User: The target is a DinB family protein from Actinomycetes.
Target sequence: MDFAATTPDDVRRLVTGVPPRARALVEAHGDAAWRVPGAGGSWSAAEYLCHLRDVYAVFTIRLHRARTEDDPPLEPMFNDLRARRFGYGRAALAPAVDQLGDHVTGFLAELGRLDDAGWDRVVHRYPGEQRSTRWLARQAAHEGTHHLRDIAERLGAQA
Starting minibinder: SKYFSSIDDEKIDKKLEKYEPEIKPFLEKVKDKIESIPALKELGVTVDELKLSNILQILYVYFPNDPEIQEFVIKMLKKISDDDDDDFRKR

The two are predicted to dock like this:
């Protein structure tokens, strides 16, 4: 994905493709393969799936706040802590894919609420680090593209 | 290919490592405040489990009206600030 060149239509297309690609991977590979940790303590395929599911819920809220508040600060997502605390590596795969689908539906609906001016509104994580709504949308599409590749590589390496 | 990930947080964490002797005493002072935040309490998270960048975000976002906490956050961000503006301004 070329981040700087990714249009709103590209974001919609890329994100729409995420749940069916994840479902195809769940159907193509046995459960045990999803649970194997990556090299160097990196996440298993199951952990990436659950993270990706939660990305779209979090970014839906971020898009909403970007549209409705003036330069709000964003809360951290706590990626590794969530994976540990909620047992991502042990989650049931089919429900996780269903939840991913539901979260993607909500994300696309929130994108649909943006007018032209809304795409240029900003948020920040730290003082002086502004990011546009356009950046948020691109980042959500990047998460999908990147983590589906990570999942496929993890599962393919075990075959 | 070049694309954005969580690498920005790792870059900030790297820069904060050399200031850990200054950060740690302050964290002990505010530990109970951080661990009392409802979202963190529900997760069962302790300050020792958090990356330094996450701690600065938490302090900034959840204690906007505590001038000592806000001054500390701004001080640390200034210390790690440099002219690396190759930031992620791609639109």
All structures and binding effects here come from computation rather than measurement.

The binder's Phe88 and Lys90 graze the target's Arg131 and Trp135, respectively. True or false: phenylalanine 88 to tryptophan with lysine 90 to glutamine weakens binding.

Model: False; predicted binding barely shifts, so the starting binder remains the template for further substitutions. Neither new residue holds a steady contact.

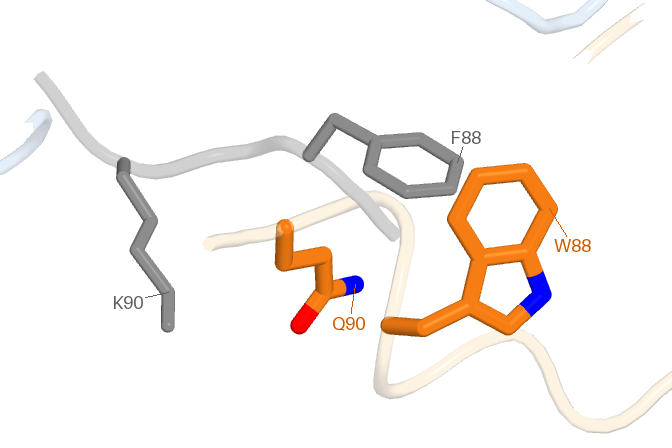
Substitutions to Trp88 and Gln90, with the old binder overlaid and no target residue nearby; close-ups show old side chains gray, new ones orange and target residues blue. Each close-up shows one of several predicted models, with close polar atoms joined by dashes; the text counts only contacts that most of the models share.

User: The binder's Asp86 has no steady contact. True or false: aspartate 86 to serine costs some binding.

Model: False; modelled binding is retained, and the template stays. Ser86 makes no lasting contact either.

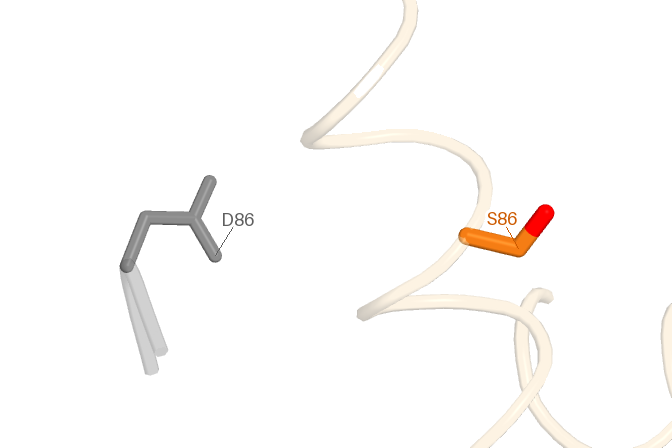
Aspartate 86 to serine, with the old binder overlaid and no target residue nearby.

User: In the binder's third helix, Tyr60 hydrogen-bonds to target His124 and packs against it and Pro127, while Val61 brushes target Pro73, Leu74 and Glu75. Does tyrosine 60 to histidine with valine 61 to tyrosine improve binding?

Model: Yes, predicted binding improves, and this becomes the template. The binder shifts, His60 keeps the hydrogen bond and Pro127 contact, and Tyr61 lies against the loop that valine only skimmed. The ring's reach probably helps, though neither substitution is tried alone.

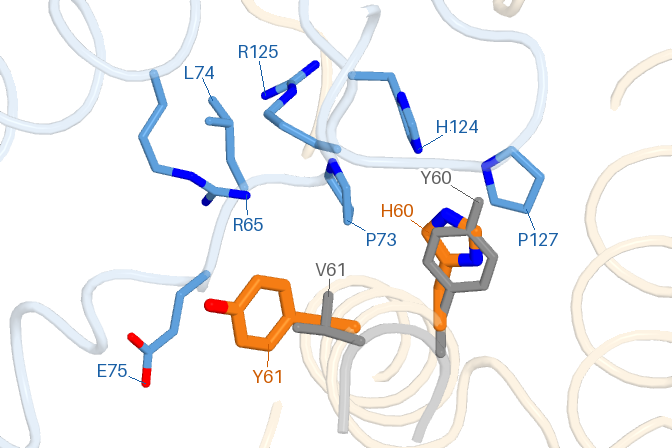
Substitutions to His60 and Tyr61, with target Pro73, Leu74, Glu75, His124 and Pro127.

User: Ala39, in the binder's second helix, hardly reaches target Glu75. Weaker or stronger with alanine 39 to lysine?

Model: Stronger, by prediction, and the template takes it. The binder shifts, and Lys39 packs against Glu75 and forms a salt bridge with it. A long, positive side chain plausibly suits that acidic neighbor.

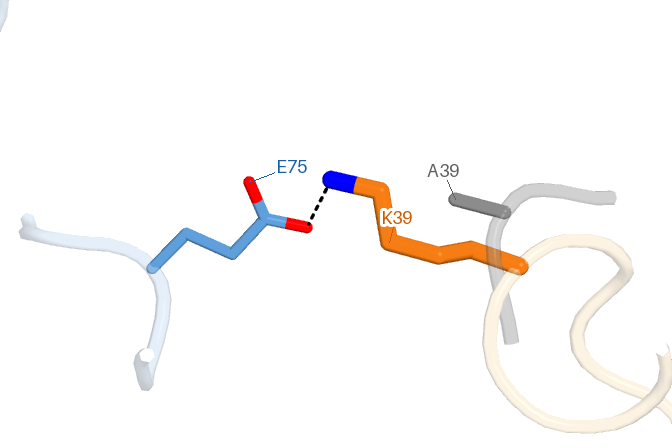
Alanine 39 to lysine, with target Glu75.

User: Besides that Lys39 bridge, the binder's loop residue Val45 rests on target Leu81. True or false: lysine 39 to alanine with valine 45 to proline weakens binding.

Model: False; computed binding hardly moves, and the template is unchanged. The bridge and position 45's contact both disappear. Binder Leu43 picks up Leu81, perhaps compensating, but the bridge appears dispensable in this combination.

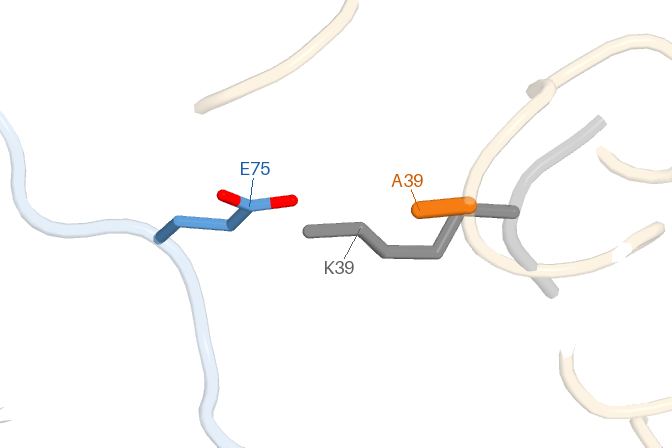
Lysine 39 to alanine, with target Glu75.

User: The binder's loop residue Glu49 salt-bridges to target Arg84, while third-helix Asn54 now lacks steady contact. True or false: glutamate 49 to aspartate with asparagine 54 to leucine costs binding.

Model: False; it gains predicted binding and becomes the template. The shorter Asp49 loses the bridge, but Leu54 settles on target Pro76 and Phe78. Covering that nonpolar patch likely outweighs the loss.

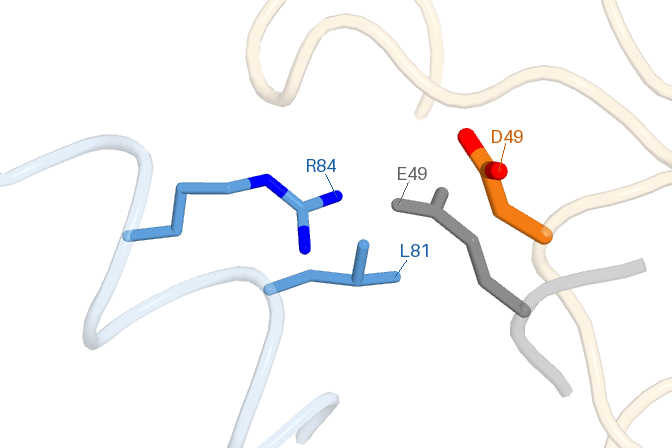
Glutamate 49 to aspartate, with target Leu81 and Arg84.

User: The binder's first helix holds Ile7, without steady contact, and Ile12, against target Tyr126. Does isoleucine 7 to leucine with isoleucine 12 to lysine improve binding?

Model: Yes, in the model, and both enter the template. Leu7 stays out of the interface. Lys12 keeps the Tyr126 packing and adds a salt bridge to target Glu129, making it the likelier contributor.

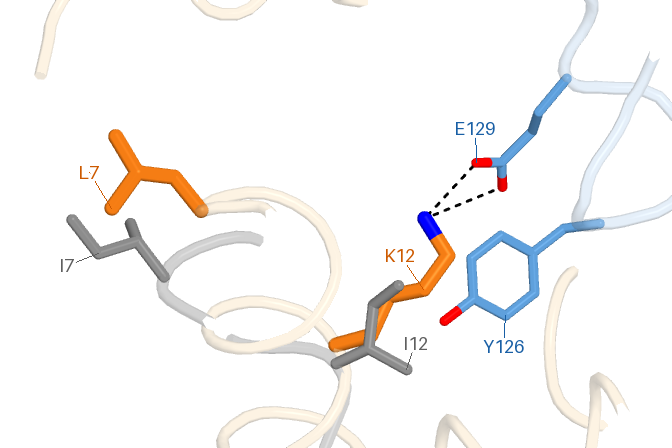
Substitutions to Leu7 and Lys12, with target Tyr126 and Glu129.

User: Binder Asp49 has no lasting partner, and fourth-helix Leu77 sits on target Tyr126 and Pro127. Weaker or stronger with aspartate 49 to asparagine and leucine 77 to methionine?

Model: Neither, by prediction, so the template stands. Asn49 grazes target Leu81, while Met77 keeps leucine's contacts and reaches target Glu129. Either hydrophobic side chain seems adequate.

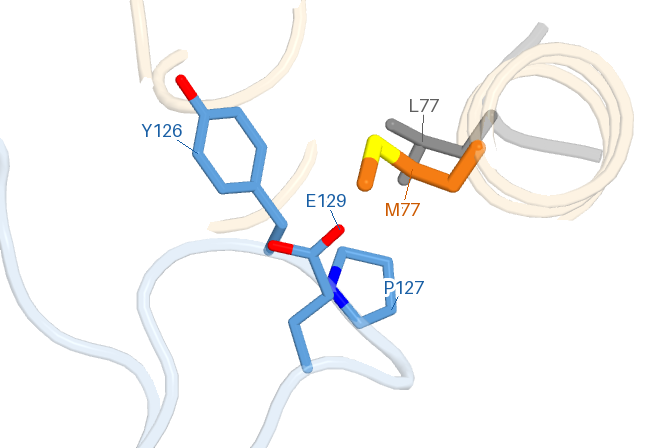
Leucine 77 to methionine, with target Tyr126, Pro127 and Glu129.

User: Third-helix binder residues Ser53 and Gln57 touch target Tyr126, and Gln57 hydrogen-bonds to it. True or false: serine 53 to threonine with glutamine 57 to phenylalanine weakens binding.

Model: True; predicted binding falls sharply, and both are dropped. Thr53 makes a backbone hydrogen bond to Tyr126, and Phe57 packs on target Leu74, Pro76, Arg125 and Tyr126. However, binder positions 57 and 9 lose their hydrogen bonds to Tyr126, which added packing may not replace.

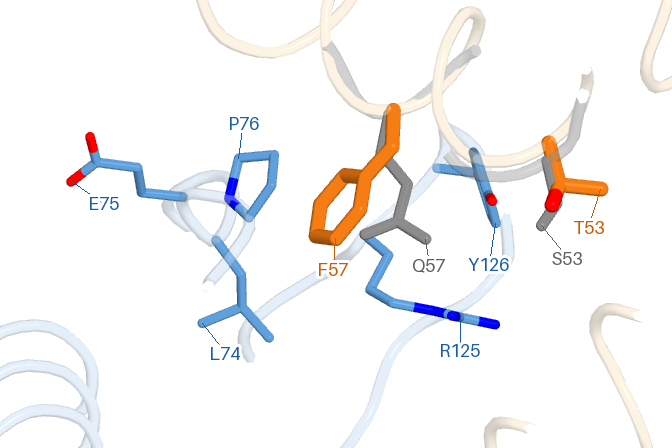
Substitutions to Thr53 and Phe57, with target Leu74, Pro76, Arg125 and Tyr126.

User: Binder Ser1 skims target Ser42, Trp43 and Tyr48. First-helix Asp9 salt-bridges to target Arg125 and hydrogen-bonds to Tyr126. True or false: serine 1 to aspartate with aspartate 9 to alanine costs binding.

Model: True; modelled binding declines, so the template stays. Asp1 only brushes target His146, and Ala9 holds no contact. Losing Asp9's polar interactions is the probable cause.

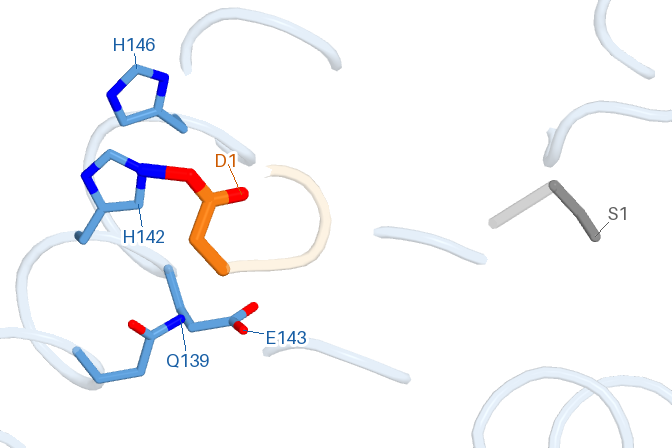
Serine 1 to aspartate, with the old binder overlaid, near target His142, Glu143 and His146.

User: Ile58, in the binder's third helix, leans on target Phe78. Does isoleucine 58 to proline improve binding?

Model: No, predicted binding is far worse, and it is discarded. Pro58 touches target Pro76 and Phe78, but the binder shifts and several contacts with target Tyr126 and Glu75 go. Proline lacks a backbone amide hydrogen and probably distorts this helix.

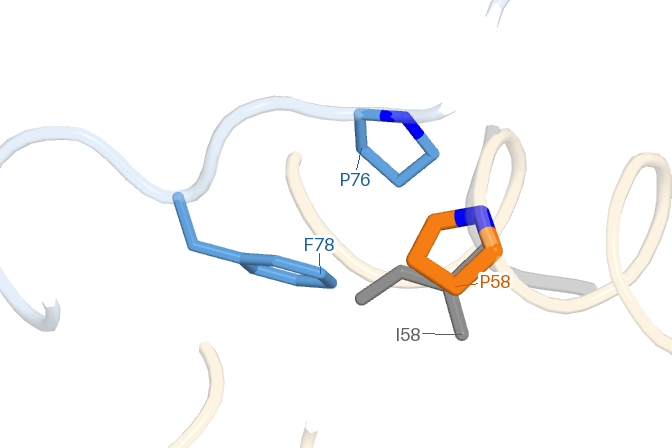
Isoleucine 58 to proline, with target Pro76 and Phe78.

User: Binder Lys12 engages target Tyr126 and Glu129, and Tyr61 covers target Pro73 through Pro76. Weaker or stronger with lysine 12 to isoleucine and tyrosine 61 to isoleucine?

Model: Much weaker, by prediction; the template keeps its residues. Ile12 still packs on Tyr126 but cannot pair with Glu129, and Ile61 loses Leu74 and Glu75. Both losses may matter.

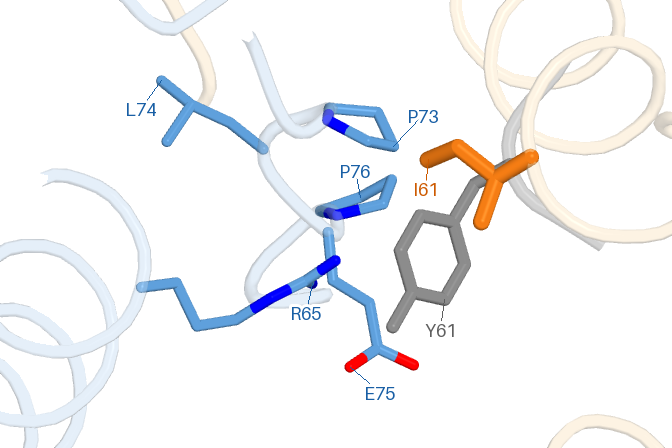
Tyrosine 61 to isoleucine, with target Pro73 through Pro76.

User: Binder Tyr61 covers that same loop, and loop residue Ser6 has no steady contact. True or false: serine 6 to threonine with tyrosine 61 to lysine weakens binding.

Model: True; it fares far worse in prediction and is set aside. No reliable bound arrangement emerges, so new contacts are unknown. Removing the ring is a plausible but unconfirmed cause.

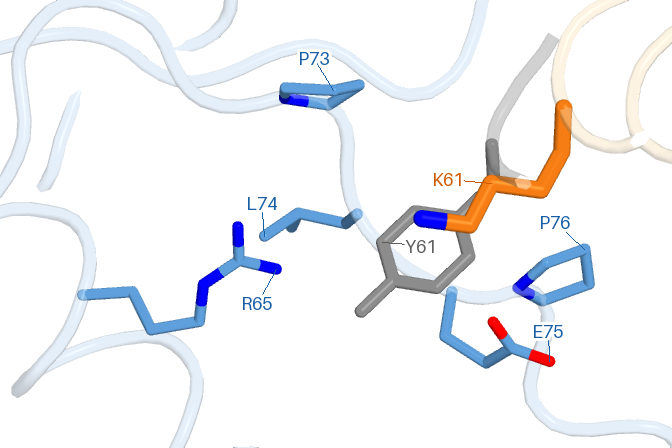
Tyrosine 61 to lysine, with target Arg65 and Pro73 through Pro76.

User: The binder's loop residues Leu50 and Arg91 graze target Leu81 and Phe3, respectively. True or false: leucine 50 to valine with arginine 91 to leucine costs binding.

Model: False; computed binding holds, and so does the template. Val50 still skims Leu81 and Leu91 has no steady partner, suggesting both are peripheral.

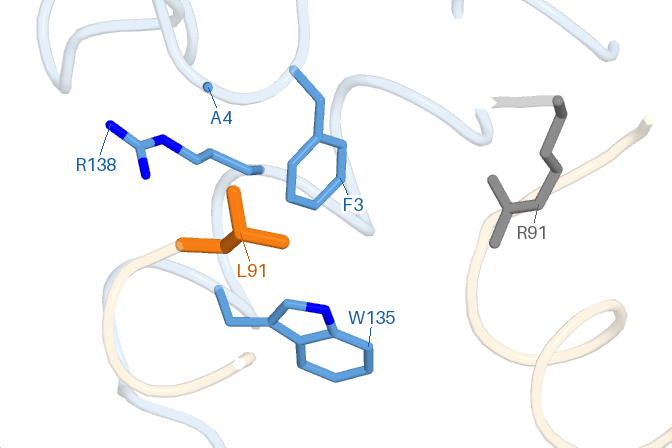
Arginine 91 to leucine, with the old binder overlaid, near target Phe3, Trp135 and Arg138.

User: Binder Ser1 lightly touches target Ser42, Trp43 and Tyr48. Does serine 1 to leucine improve binding?

Model: No, the prediction is roughly neutral, and it is not kept. Leu1 packs on Trp43, but a presumably mobile chain end may gain little from that.

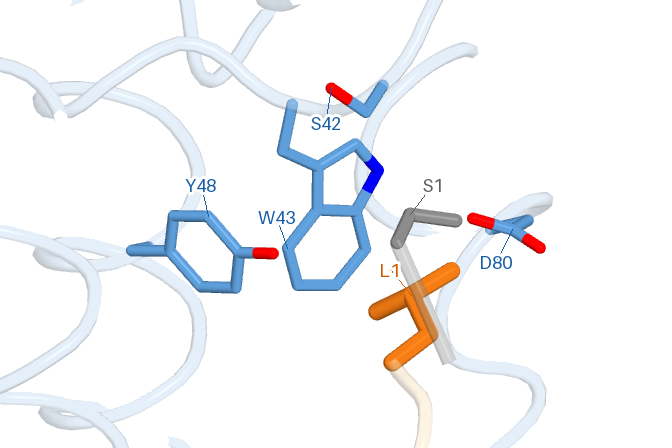
Serine 1 to leucine, with target Ser42, Trp43 and Tyr48.

User: Binder Asp9 and Lys12 pair with target Arg125 and Glu129, respectively, and both contact Tyr126. Weaker or stronger with aspartate 9 to tryptophan and lysine 12 to methionine?

Model: Weaker, in the model, leaving the template unchanged. The binder shifts, both new residues pack on Tyr126, and Trp9 also meets Arg125. Both salt bridges and Asp9's hydrogen bond vanish, suggesting this loop prefers complementary charges to bulk.

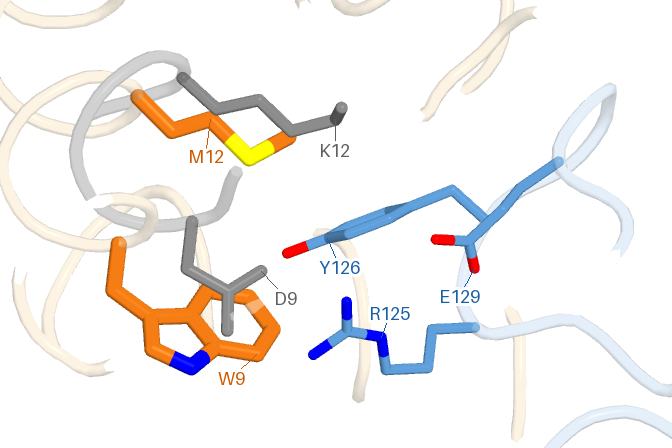
Substitutions to Trp9 and Met12, with target Arg125, Tyr126 and Glu129.

User: The binder's second-helix Glu42 makes a backbone hydrogen bond with target Arg85, and Gln57 packs against and hydrogen-bonds to target Tyr126. True or false: glutamate 42 to aspartate with glutamine 57 to tyrosine weakens binding.

Model: False; predicted binding is about level, and the template stays. Asp42 adds a salt bridge to Arg85. Tyr57 packs broadly and hydrogen-bonds to the backbone of target Leu74 and Glu75. Its hydroxyl may explain why it fares better than phenylalanine, although the accompanying substitutions differ.

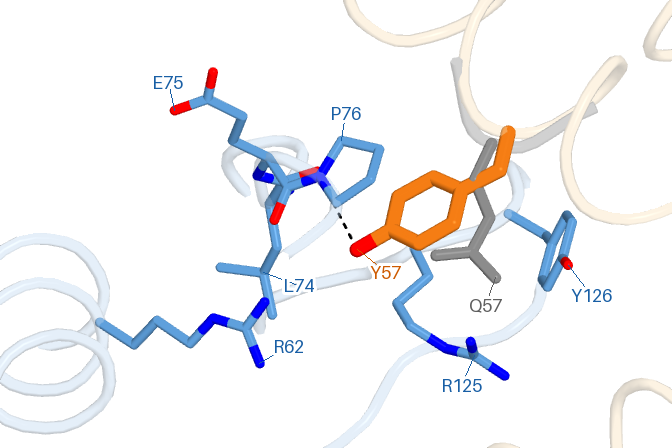
Glutamine 57 to tyrosine, with target Leu74, Glu75, Pro76, Arg125 and Tyr126.

User: Which design is best overall, and what does this target want?

Model: The best is the current template, carrying Leu7, Lys12, Lys39, Asp49, Leu54, His60 and Tyr61. It is predicted to bind far better than the start, with a confidently modelled interface.
Final sequence: SKYFSSLDDEKKDKKLEKYEPEIKPFLEKVKDKIESIPKLKELGVTVDDLKLSLILQILHYYFPNDPEIQEFVIKMLKKISDDDDDDFRKR

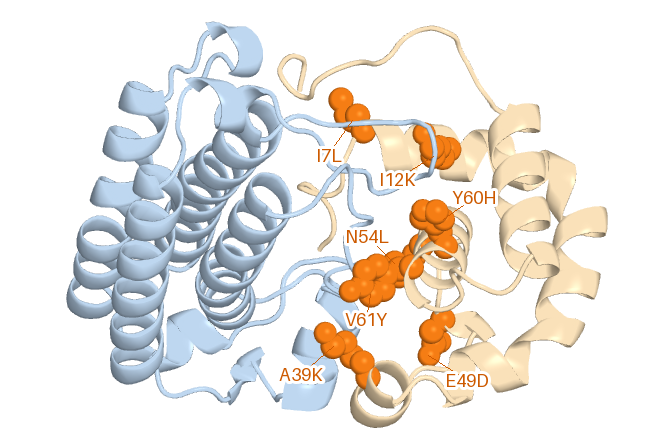
The final complex, with the target pale blue, the binder pale orange and substituted side chains as orange spheres.

The predictions favor hydrophobic binder residues at 40, 43, 54 and 58 around target Phe78, and tyrosine at 61 across target Pro73 through Pro76. At the target's loop from His124 to Glu129, they favor mixed chemistry: aspartate at binder position 9, lysine at 12, hydrogen-bonding side chains at 57 and 60, and leucine or methionine at 77. Binder Lys39 helps opposite target Glu75, though it is not always needed.

They disfavor proline at 58, and combinations that remove the ring at 61, put phenylalanine at 57 or strip the charges from 9 and 12. Substitutions confined to the binder's ends offer no predicted gain.